Biochemist: A phenylalanine juts from a helix among glutamates at this site on our target, a CdiI immunity protein domain-containing protein from Pseudonocardiaceae.

The target is: MNDQITPHEQRTQALRDLVELRIPVRAATSALSRFNWDSEDELVPLTRGDAIRVLRGYLDQTLNTEDIQLWAESLEGRDDVGREPGFADQLTEFLFEVATPELAGPLTPELAQRWIATFSTGSTHK

The starting minibinder is: MSVLEEFEFLLEVIERKLGKVVDPFVDMVEEEGEPPTREQYKRFKRRYEKIRKRSFRYLDEWLEEQ

Modelled complex:
């Protein structure tokens, strides 16, 4: 049954599992390890909705900071993960900050709420 | 922690962060058993530079506050 989908579709599904956290982060990163890390095409977008989901998971304690950091680290350098149009710089900075608390400071409830507000009220016209 | 010790620590953080870009690329090349294609190398280099620039922006800002 699983052999009925192409490698490209398998990679896209594994990326979606990671980006949208459909399965635990470590399982998602493991599933991706068998595909080329490099890609000339963006296969799955990272959206503001995905970021808000992770931030709410942090705030309601369903995601711990280690998993959130791993999630961000796993996405930050991938060419096959795009960005929601109009929010590419904000989403890239969000990923860097969450992935790199040593440089950017630790994730806190206050910071998480600021990012949620930013992503909830942003405008693509700017 | 002294200012010097913190600077050295932050450089180590940047090195590890760039290593997370380099290591998967090296692993891919070793697994394939051939040098990267020009396109693979250009994408890797662009990815490396994006992470490097953002990392050093934070370090630059930290230094200005010392």
């Amino acid at each position: 049954m699983n052999d009925q989908i192409t490698p490209h579709e398998q990679r896209t599904q594994a990326l979606r599992d990671l980006v949208e956290l459909r399965i635990p982060v470590r399982a998602a990163t493991s599933a991706l390890s068998r595909f080329n890390w490099d890609s000339e095409d963006e296969l799955v977008p990272l959206t503001r909705g995905d970021a808000i989901r992770v931030l709410r998971g942090y705030l309601d304690q369903t995601l711990n900071t280690e998993d959130i950091q791993l999630w961000a680290e796993s996405l930050e350098g991938r060419d096959d993960v795009g960005r929601e149009p109009g929010f590419a710089d904000q989403l890239t900075e969000f990923l860097f900050e969450v992935a790199t608390p040593e440089l950017a400071g630790p994730l806190t409830p206050e910071l998480a709420q600021r990012w949620i507000a930013t992503f909830s009220t942003g405008s693509t016209h700017k | 922690m002294s200012v010097l010790e913190e600077f050295e620590f932050l450089l180590e953080v940047i090195e590890r962060k760039l290593g997370k870009v380099v290591d998967p690329f090296v692993d891919m090349v070793e697994e394939e058993g051939e040098p990267p294609t020009r396109e693979q190398y250009k994408r890797f280099k662009r990815r490396y530079e994006k992470i490097r620039k953002r990392s050093f922006r934070y370090l630059d800002e930290w230094l200005e506050e010392q």

Structural biologist: All structures and outcomes here are computed, not measured. We compare each mutant with the reference, the best design so far. Edited residues are the binder's; the partners they touch are the target's.

Biochemist: Lys17 pairs with Glu76 and contacts Phe96 and Thr100, Lys20 pairs with Glu73, and Arg54 pairs with Glu93 beside Thr92 and Phe96. Can Lys17→Gln + Lys20→Asn + Arg54→Gln out-bind the reference?

Structural biologist: No, it is predicted to fall far short. Gln17 keeps only Thr100, Gln54 only Phe96, and Asn20 grazes Trp37 and Glu73. Stripping positive charge opposite an acidic surface probably hurts.

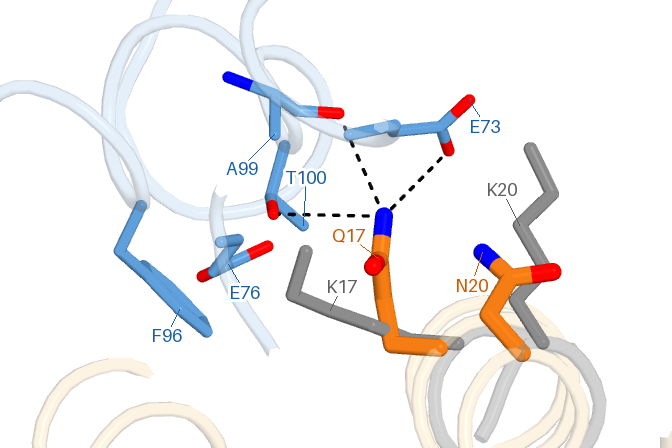
Lys17→Gln and Lys20→Asn near Glu73, Glu76 and Thr100, with old side chains gray, new ones orange and target residues blue. Dashes in these pictures mark polar contacts in a single prediction; the text counts only contacts that most of the models share.

Biochemist: On the second helix, Ser55 touches Phe96, while Tyr58 lies against Phe96, Leu103 and Ala104 and hydrogen-bonds to Glu97. What is the net effect of Arg54→Gln + Ser55→Thr + Tyr58→Trp?

Structural biologist: A predicted loss in binding. All three still touch Phe96, but the links to Glu93 and Glu97 vanish, and binder Leu10 and Ile14 leave Leu103. The bulkier tryptophan may shift the fit.

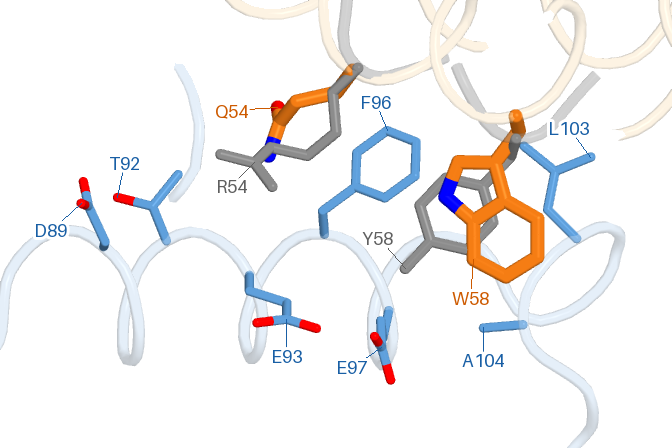
Tyr58→Trp and Arg54→Gln near Glu93, Phe96 and Glu97.

Biochemist: Arg43 and Arg47 form salt bridges with loop residues Asp38 and Asp79, respectively. Suppose we introduce Arg43→Met + Arg47→Trp + Arg54→Ala?

Structural biologist: Binding would probably weaken greatly. No reliable complex emerges, perhaps because the acidic loops lose their partners.

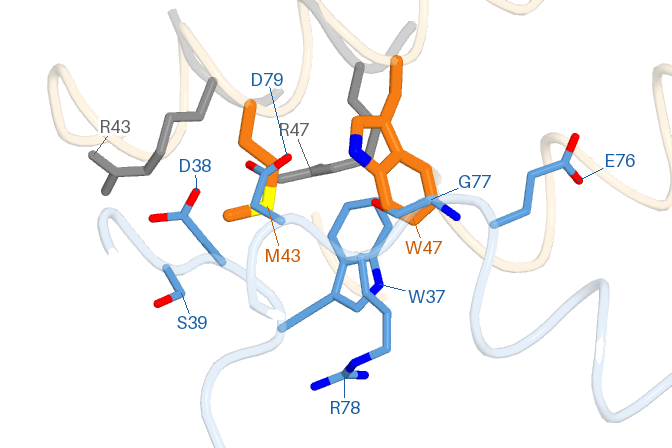
Arg47→Trp and Arg43→Met, overlaid on the reference pose near Asp38 and Asp79.

Biochemist: Assess whether Arg54→Ile alone, at the contact with Thr92, Glu93 and Phe96, damages binding.

Structural biologist: It doesn't; predicted binding is stable. Isoleucine retains only Phe96, so this salt bridge seems dispensable by itself.

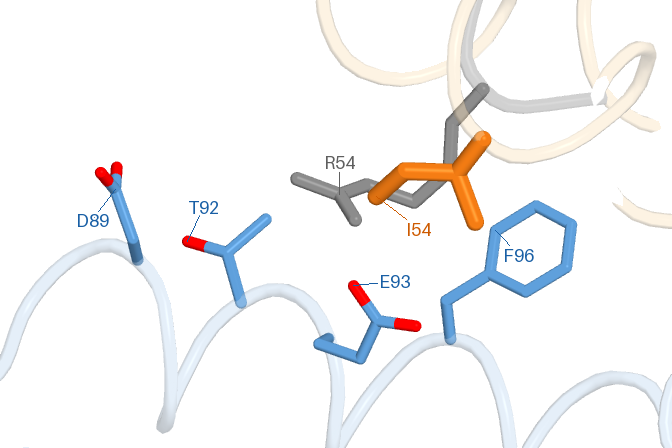
Arg54→Ile beside Glu93 and Phe96.

Biochemist: Arg16 brushes Glu102, and Gln40 brushes Asp38. Before I order Arg16→Ala + Gln40→Met + Arg54→Phe, does it hurt binding?

Structural biologist: Yes, modelled binding suffers. Ala16 has no lasting partner, Met40 still grazes Asp38, and Phe54 covers Thr92, Glu93 and Phe96 without a salt bridge. Binder Lys50 also nears target Arg83, a possible repulsion, but no single cause stands out.

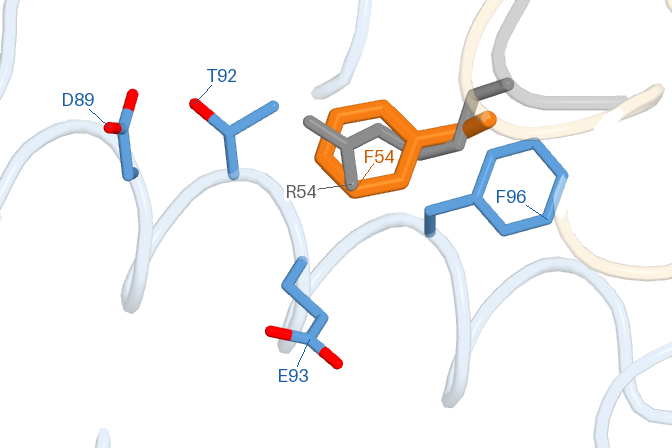
Arg54→Phe beside Thr92, Glu93 and Phe96.

Biochemist: Besides pairing with Asp79, Arg47 hydrogen-bonds to Gly77's backbone. Can Arg47→Phe beat the reference?

Structural biologist: No, the prediction falls short. The ring rests against Glu76 and Gly77 but supplies neither charge nor hydrogen bond, which this loop apparently prefers. Binder Arg54 also loses its Glu93 salt bridge.

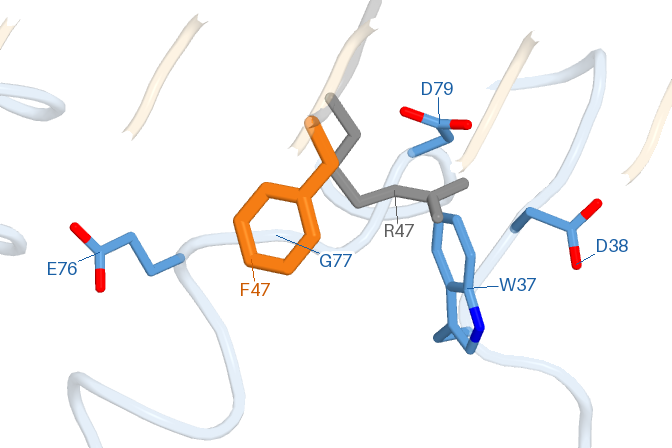
Arg47→Phe near Gly77 and Asp79.

Biochemist: Ile14, on the first helix, nestles against Leu103. What is the net effect of Ile14→Met?

Structural biologist: A net loss in computed binding. Methionine makes no steady contact; the stiffer, branched isoleucine probably holds that spot better.

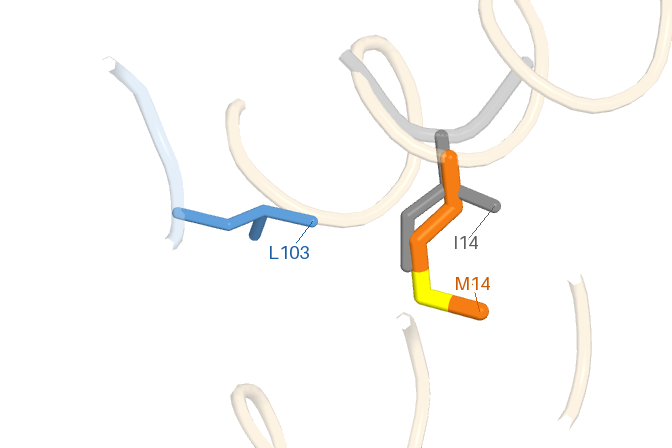
Ile14→Met beside Leu103.

Biochemist: Suppose we try Arg43→Gln + Arg47→Leu + Arg54→Lys, at the arginines facing Asp38, Asp79 and Glu93?

Structural biologist: Binding would likely weaken sharply, with no dependable placement on the target. Position 54 stays positive, so suspicion falls on the charges lost at 43 and 47.

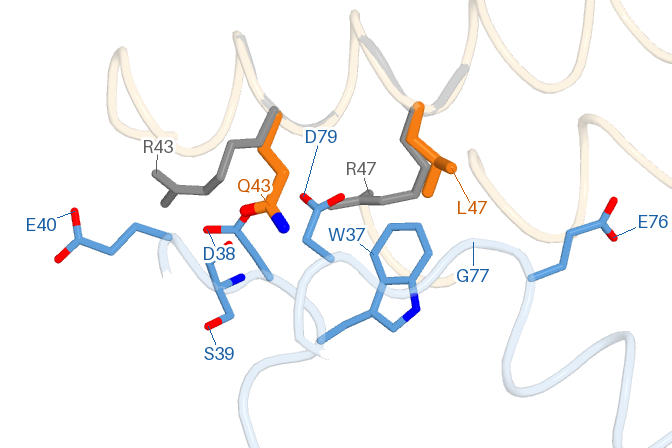
Arg43→Gln and Arg47→Leu, overlaid on the reference pose near Asp38 and Asp79.

Biochemist: Lys17 reaches Glu76, Phe96 and Thr100, Phe25 skims Trp37, and Met28 touches Asp38. Assess whether Lys17→Ser + Phe25→Trp + Met28→Tyr damages binding.

Structural biologist: It does; predicted binding suffers badly, and the docking is uncertain. Serine is probably too short to replace lysine, though the larger rings could also interfere.

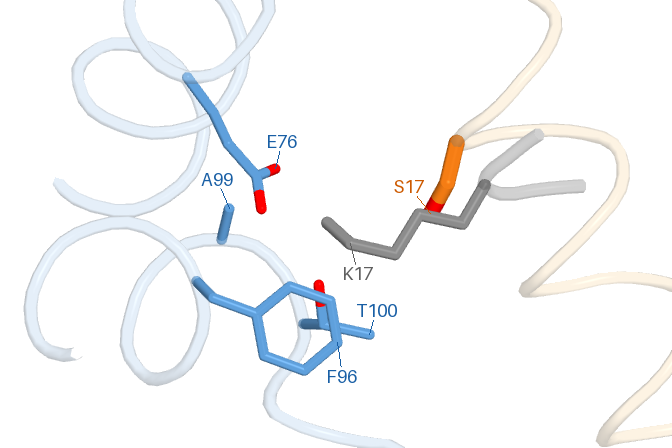
Lys17→Ser near Glu76, Phe96 and Thr100.

Biochemist: Ile51 leans against Glu76. Before Ile51→Met goes on the order sheet, does it hurt binding?

Structural biologist: No, it is predicted to help, and this mutant becomes the reference. Methionine keeps Glu76 and reaches Phe96, plausibly because its longer, flexible chain spans the gap to the ring.

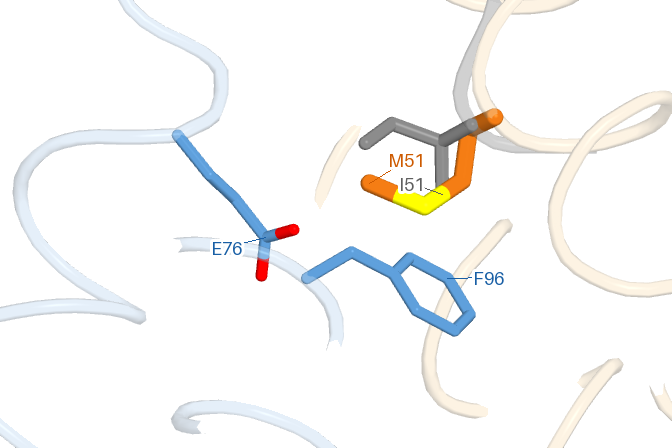
Ile51→Met with Glu76 and Phe96.

Biochemist: In this reference, Leu10 touches Leu103, Lys20 grazes Trp37, and Arg47 pairs with Asp38 and Asp79. Can Leu10→Phe + Lys20→Arg + Arg47→Glu out-bind it?

Structural biologist: No, it falls far short in the model. Phe10 keeps Leu103 and Arg20 hydrogen-bonds to Glu73's backbone, but Glu47 brings negative charge close to Asp79. That repulsion is the likeliest culprit.

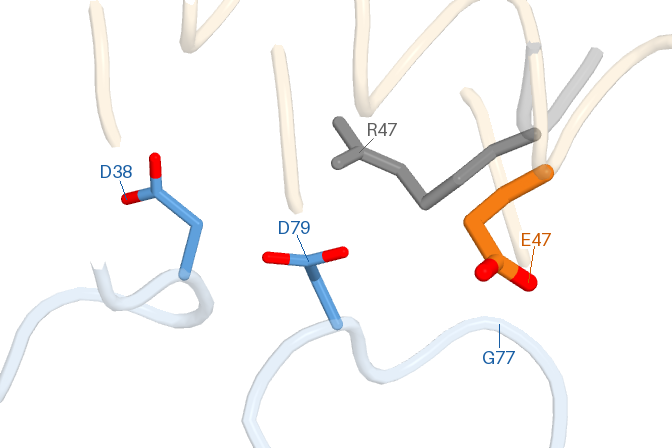
Arg47→Glu near Asp38, Gly77 and Asp79.

Biochemist: Lys17 pairs with Glu76, Arg57 with Glu93, and Tyr58 now hydrogen-bonds to Glu93 and Glu97. What is the net effect of Lys17→Glu + Arg57→Phe + Tyr58→Ile?

Structural biologist: A large predicted loss, with no trustworthy complex. Glu17 would presumably repel Glu76, and neither new hydrophobic side chain can satisfy a glutamate.

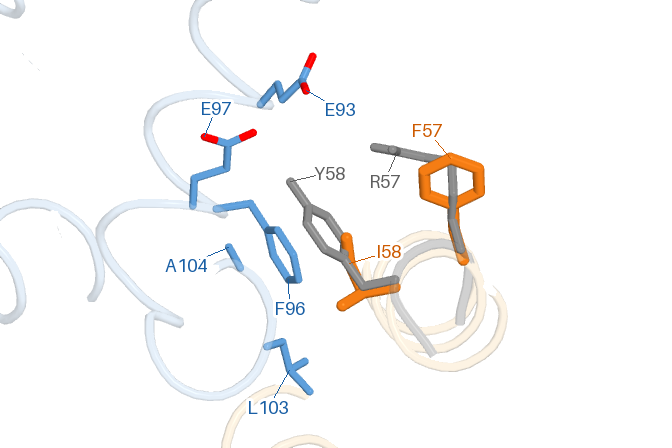
Tyr58→Ile and Arg57→Phe near Glu93, Phe96 and Glu97.

Biochemist: Binder Glu39 has no steady partner, while Ser55 and Tyr58 both meet Phe96. Suppose we make Glu39→Lys + Ser55→Ala + Tyr58→Lys?

Structural biologist: Probably little change in binding, so the reference stays. Lys39 skims target Glu40, and Ala55 keeps Phe96. Lys58 forms salt bridges with Glu93 and Glu97 while touching Phe96, Leu103 and Ala104, apparently covering both of tyrosine's roles.

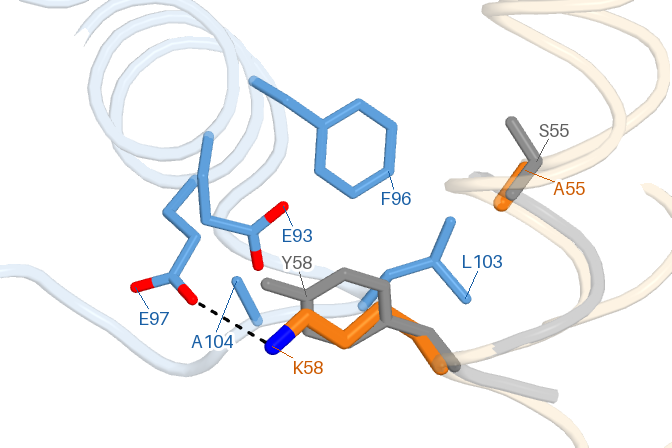
Tyr58→Lys and Ser55→Ala near Glu93, Phe96 and Glu97.

Biochemist: Leu10 meets Leu103, Arg43 holds Asp38, Ser39 and Glu40, and Tyr58's hydroxyl serves the glutamates. Assess whether Leu10→Ile + Arg43→Lys + Tyr58→Phe damages binding.

Structural biologist: It does; computed binding suffers. Ile10 keeps Leu103, and Lys43 keeps Asp38 and Ser39. Phe58 retains the hydrophobic contacts but loses Glu93 and Glu97. The missing hydroxyl may matter, though binder Arg47 and Arg54 also lose salt bridges.

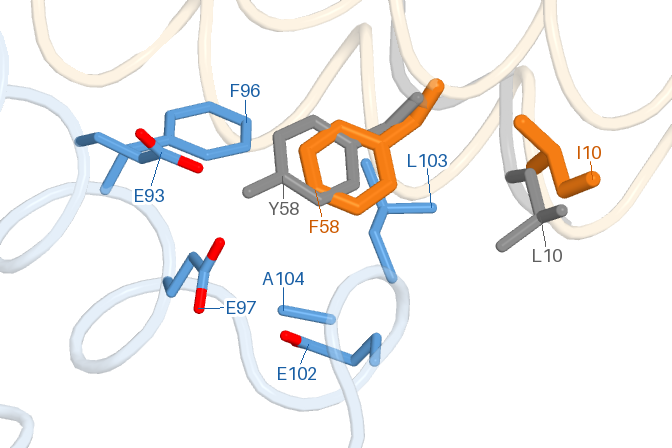
Tyr58→Phe and Leu10→Ile near Glu97, Phe96 and Leu103.

Biochemist: Lys42 has no regular target contact. Before I order Lys42→Gln, does it hurt binding?

Structural biologist: No, the prediction is essentially neutral, and the edit isn't kept. Glutamine makes no lasting contact either, suggesting this charge lies outside the interface.

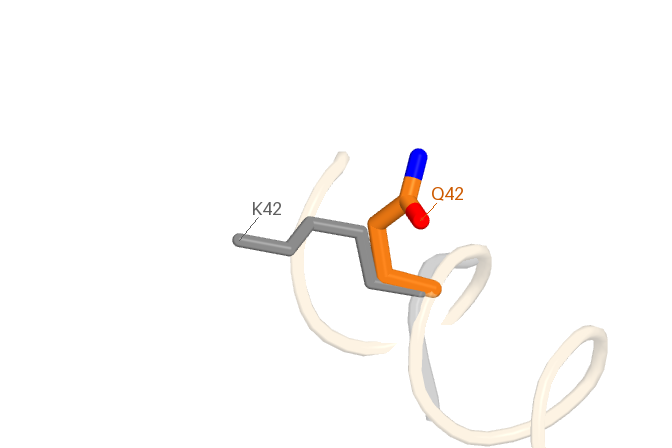
Lys42→Gln, with no target residue close enough to draw.

Biochemist: Phe9 touches Glu102, Arg47 pairs with Asp38 and Asp79, and Ser55 meets Phe96. Can Phe9→Tyr + Arg47→Gln + Ser55→Ala out-bind the reference?

Structural biologist: No, it is expected to fall short. Tyr9 and Ala55 keep their partners. Gln47 hydrogen-bonds to Gly77 and Asp79 but forms no salt bridge, suggesting that polarity cannot replace charge here.

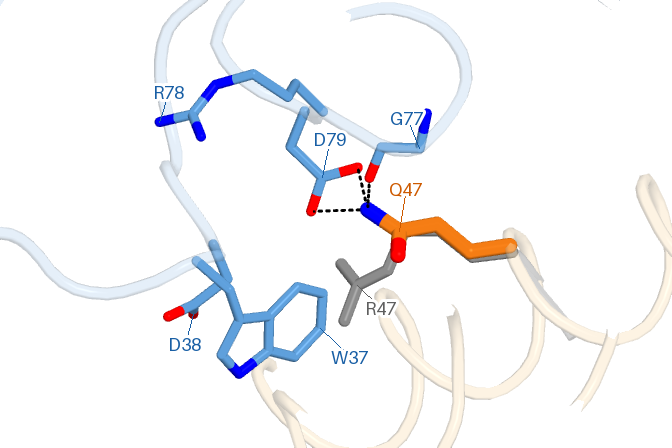
Arg47→Gln near Trp37, Gly77 and Asp79.

Biochemist: Lys20 grazes Trp37, Val21 has no steady partner, and Pro24 rests against Trp37. What is the net effect of Lys20→Arg + Val21→Ile + Pro24→Ala?

Structural biologist: A predicted gain in binding, and all three edits are kept. Each new residue contacts Trp37, and Arg20 also hydrogen-bonds to Glu73's backbone. Fuller burial of the tryptophan may explain it, and replacing proline could steady the helix, but the credit is shared.

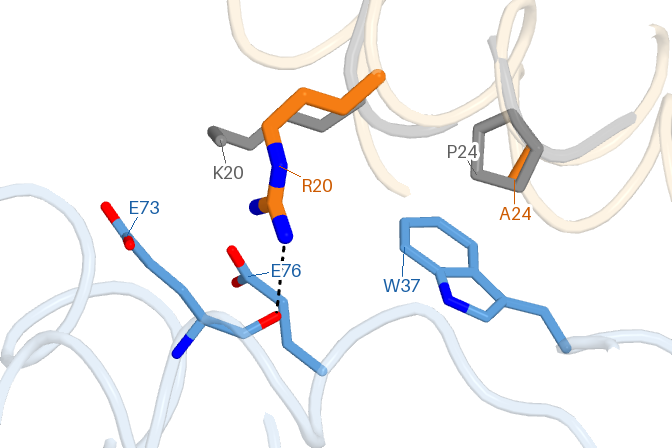
Lys20→Arg and Pro24→Ala near Trp37 and Glu73.

Biochemist: Which design is best overall?

Structural biologist: The one carrying Lys20→Arg + Val21→Ile + Pro24→Ala + Ile51→Met. Its interface is confidently modelled, and it is predicted to bind far better than the start.

Its sequence is: MSVLEEFEFLLEVIERKLGRIVDAFVDMVEEEGEPPTREQYKRFKRRYEKMRKRSFRYLDEWLEEQ

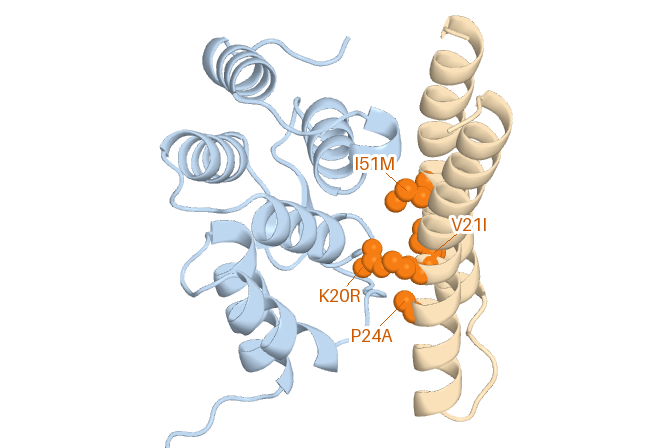
The final complex, with the target pale blue, the binder pale orange and side chains that differ from the start as orange spheres.

Biochemist: So what does this target want?

Structural biologist: The predictions favor hydrophobic cover for its exposed nonpolar residues: binder Met51 against Phe96, Leu10, Val13 and Ile14 against Leu103, and Arg20, Ile21 and Ala24 around Trp37. They also favor well-placed positive charge: Lys17 toward Glu76, and Arg43 and Arg47 toward Asp38 and Asp79. The evidence is cleanest for Arg47, since 17 and 43 change only alongside other positions.

Binder position 58 seems to need a nonpolar body with a polar tip for Glu93 and Glu97, as tyrosine or lysine provides. Position 54 tolerates isoleucine, and 42 glutamine. The predictions argue against acidic or neutral replacements at 17 and 47, methionine at 14, and removing several interface charges at once.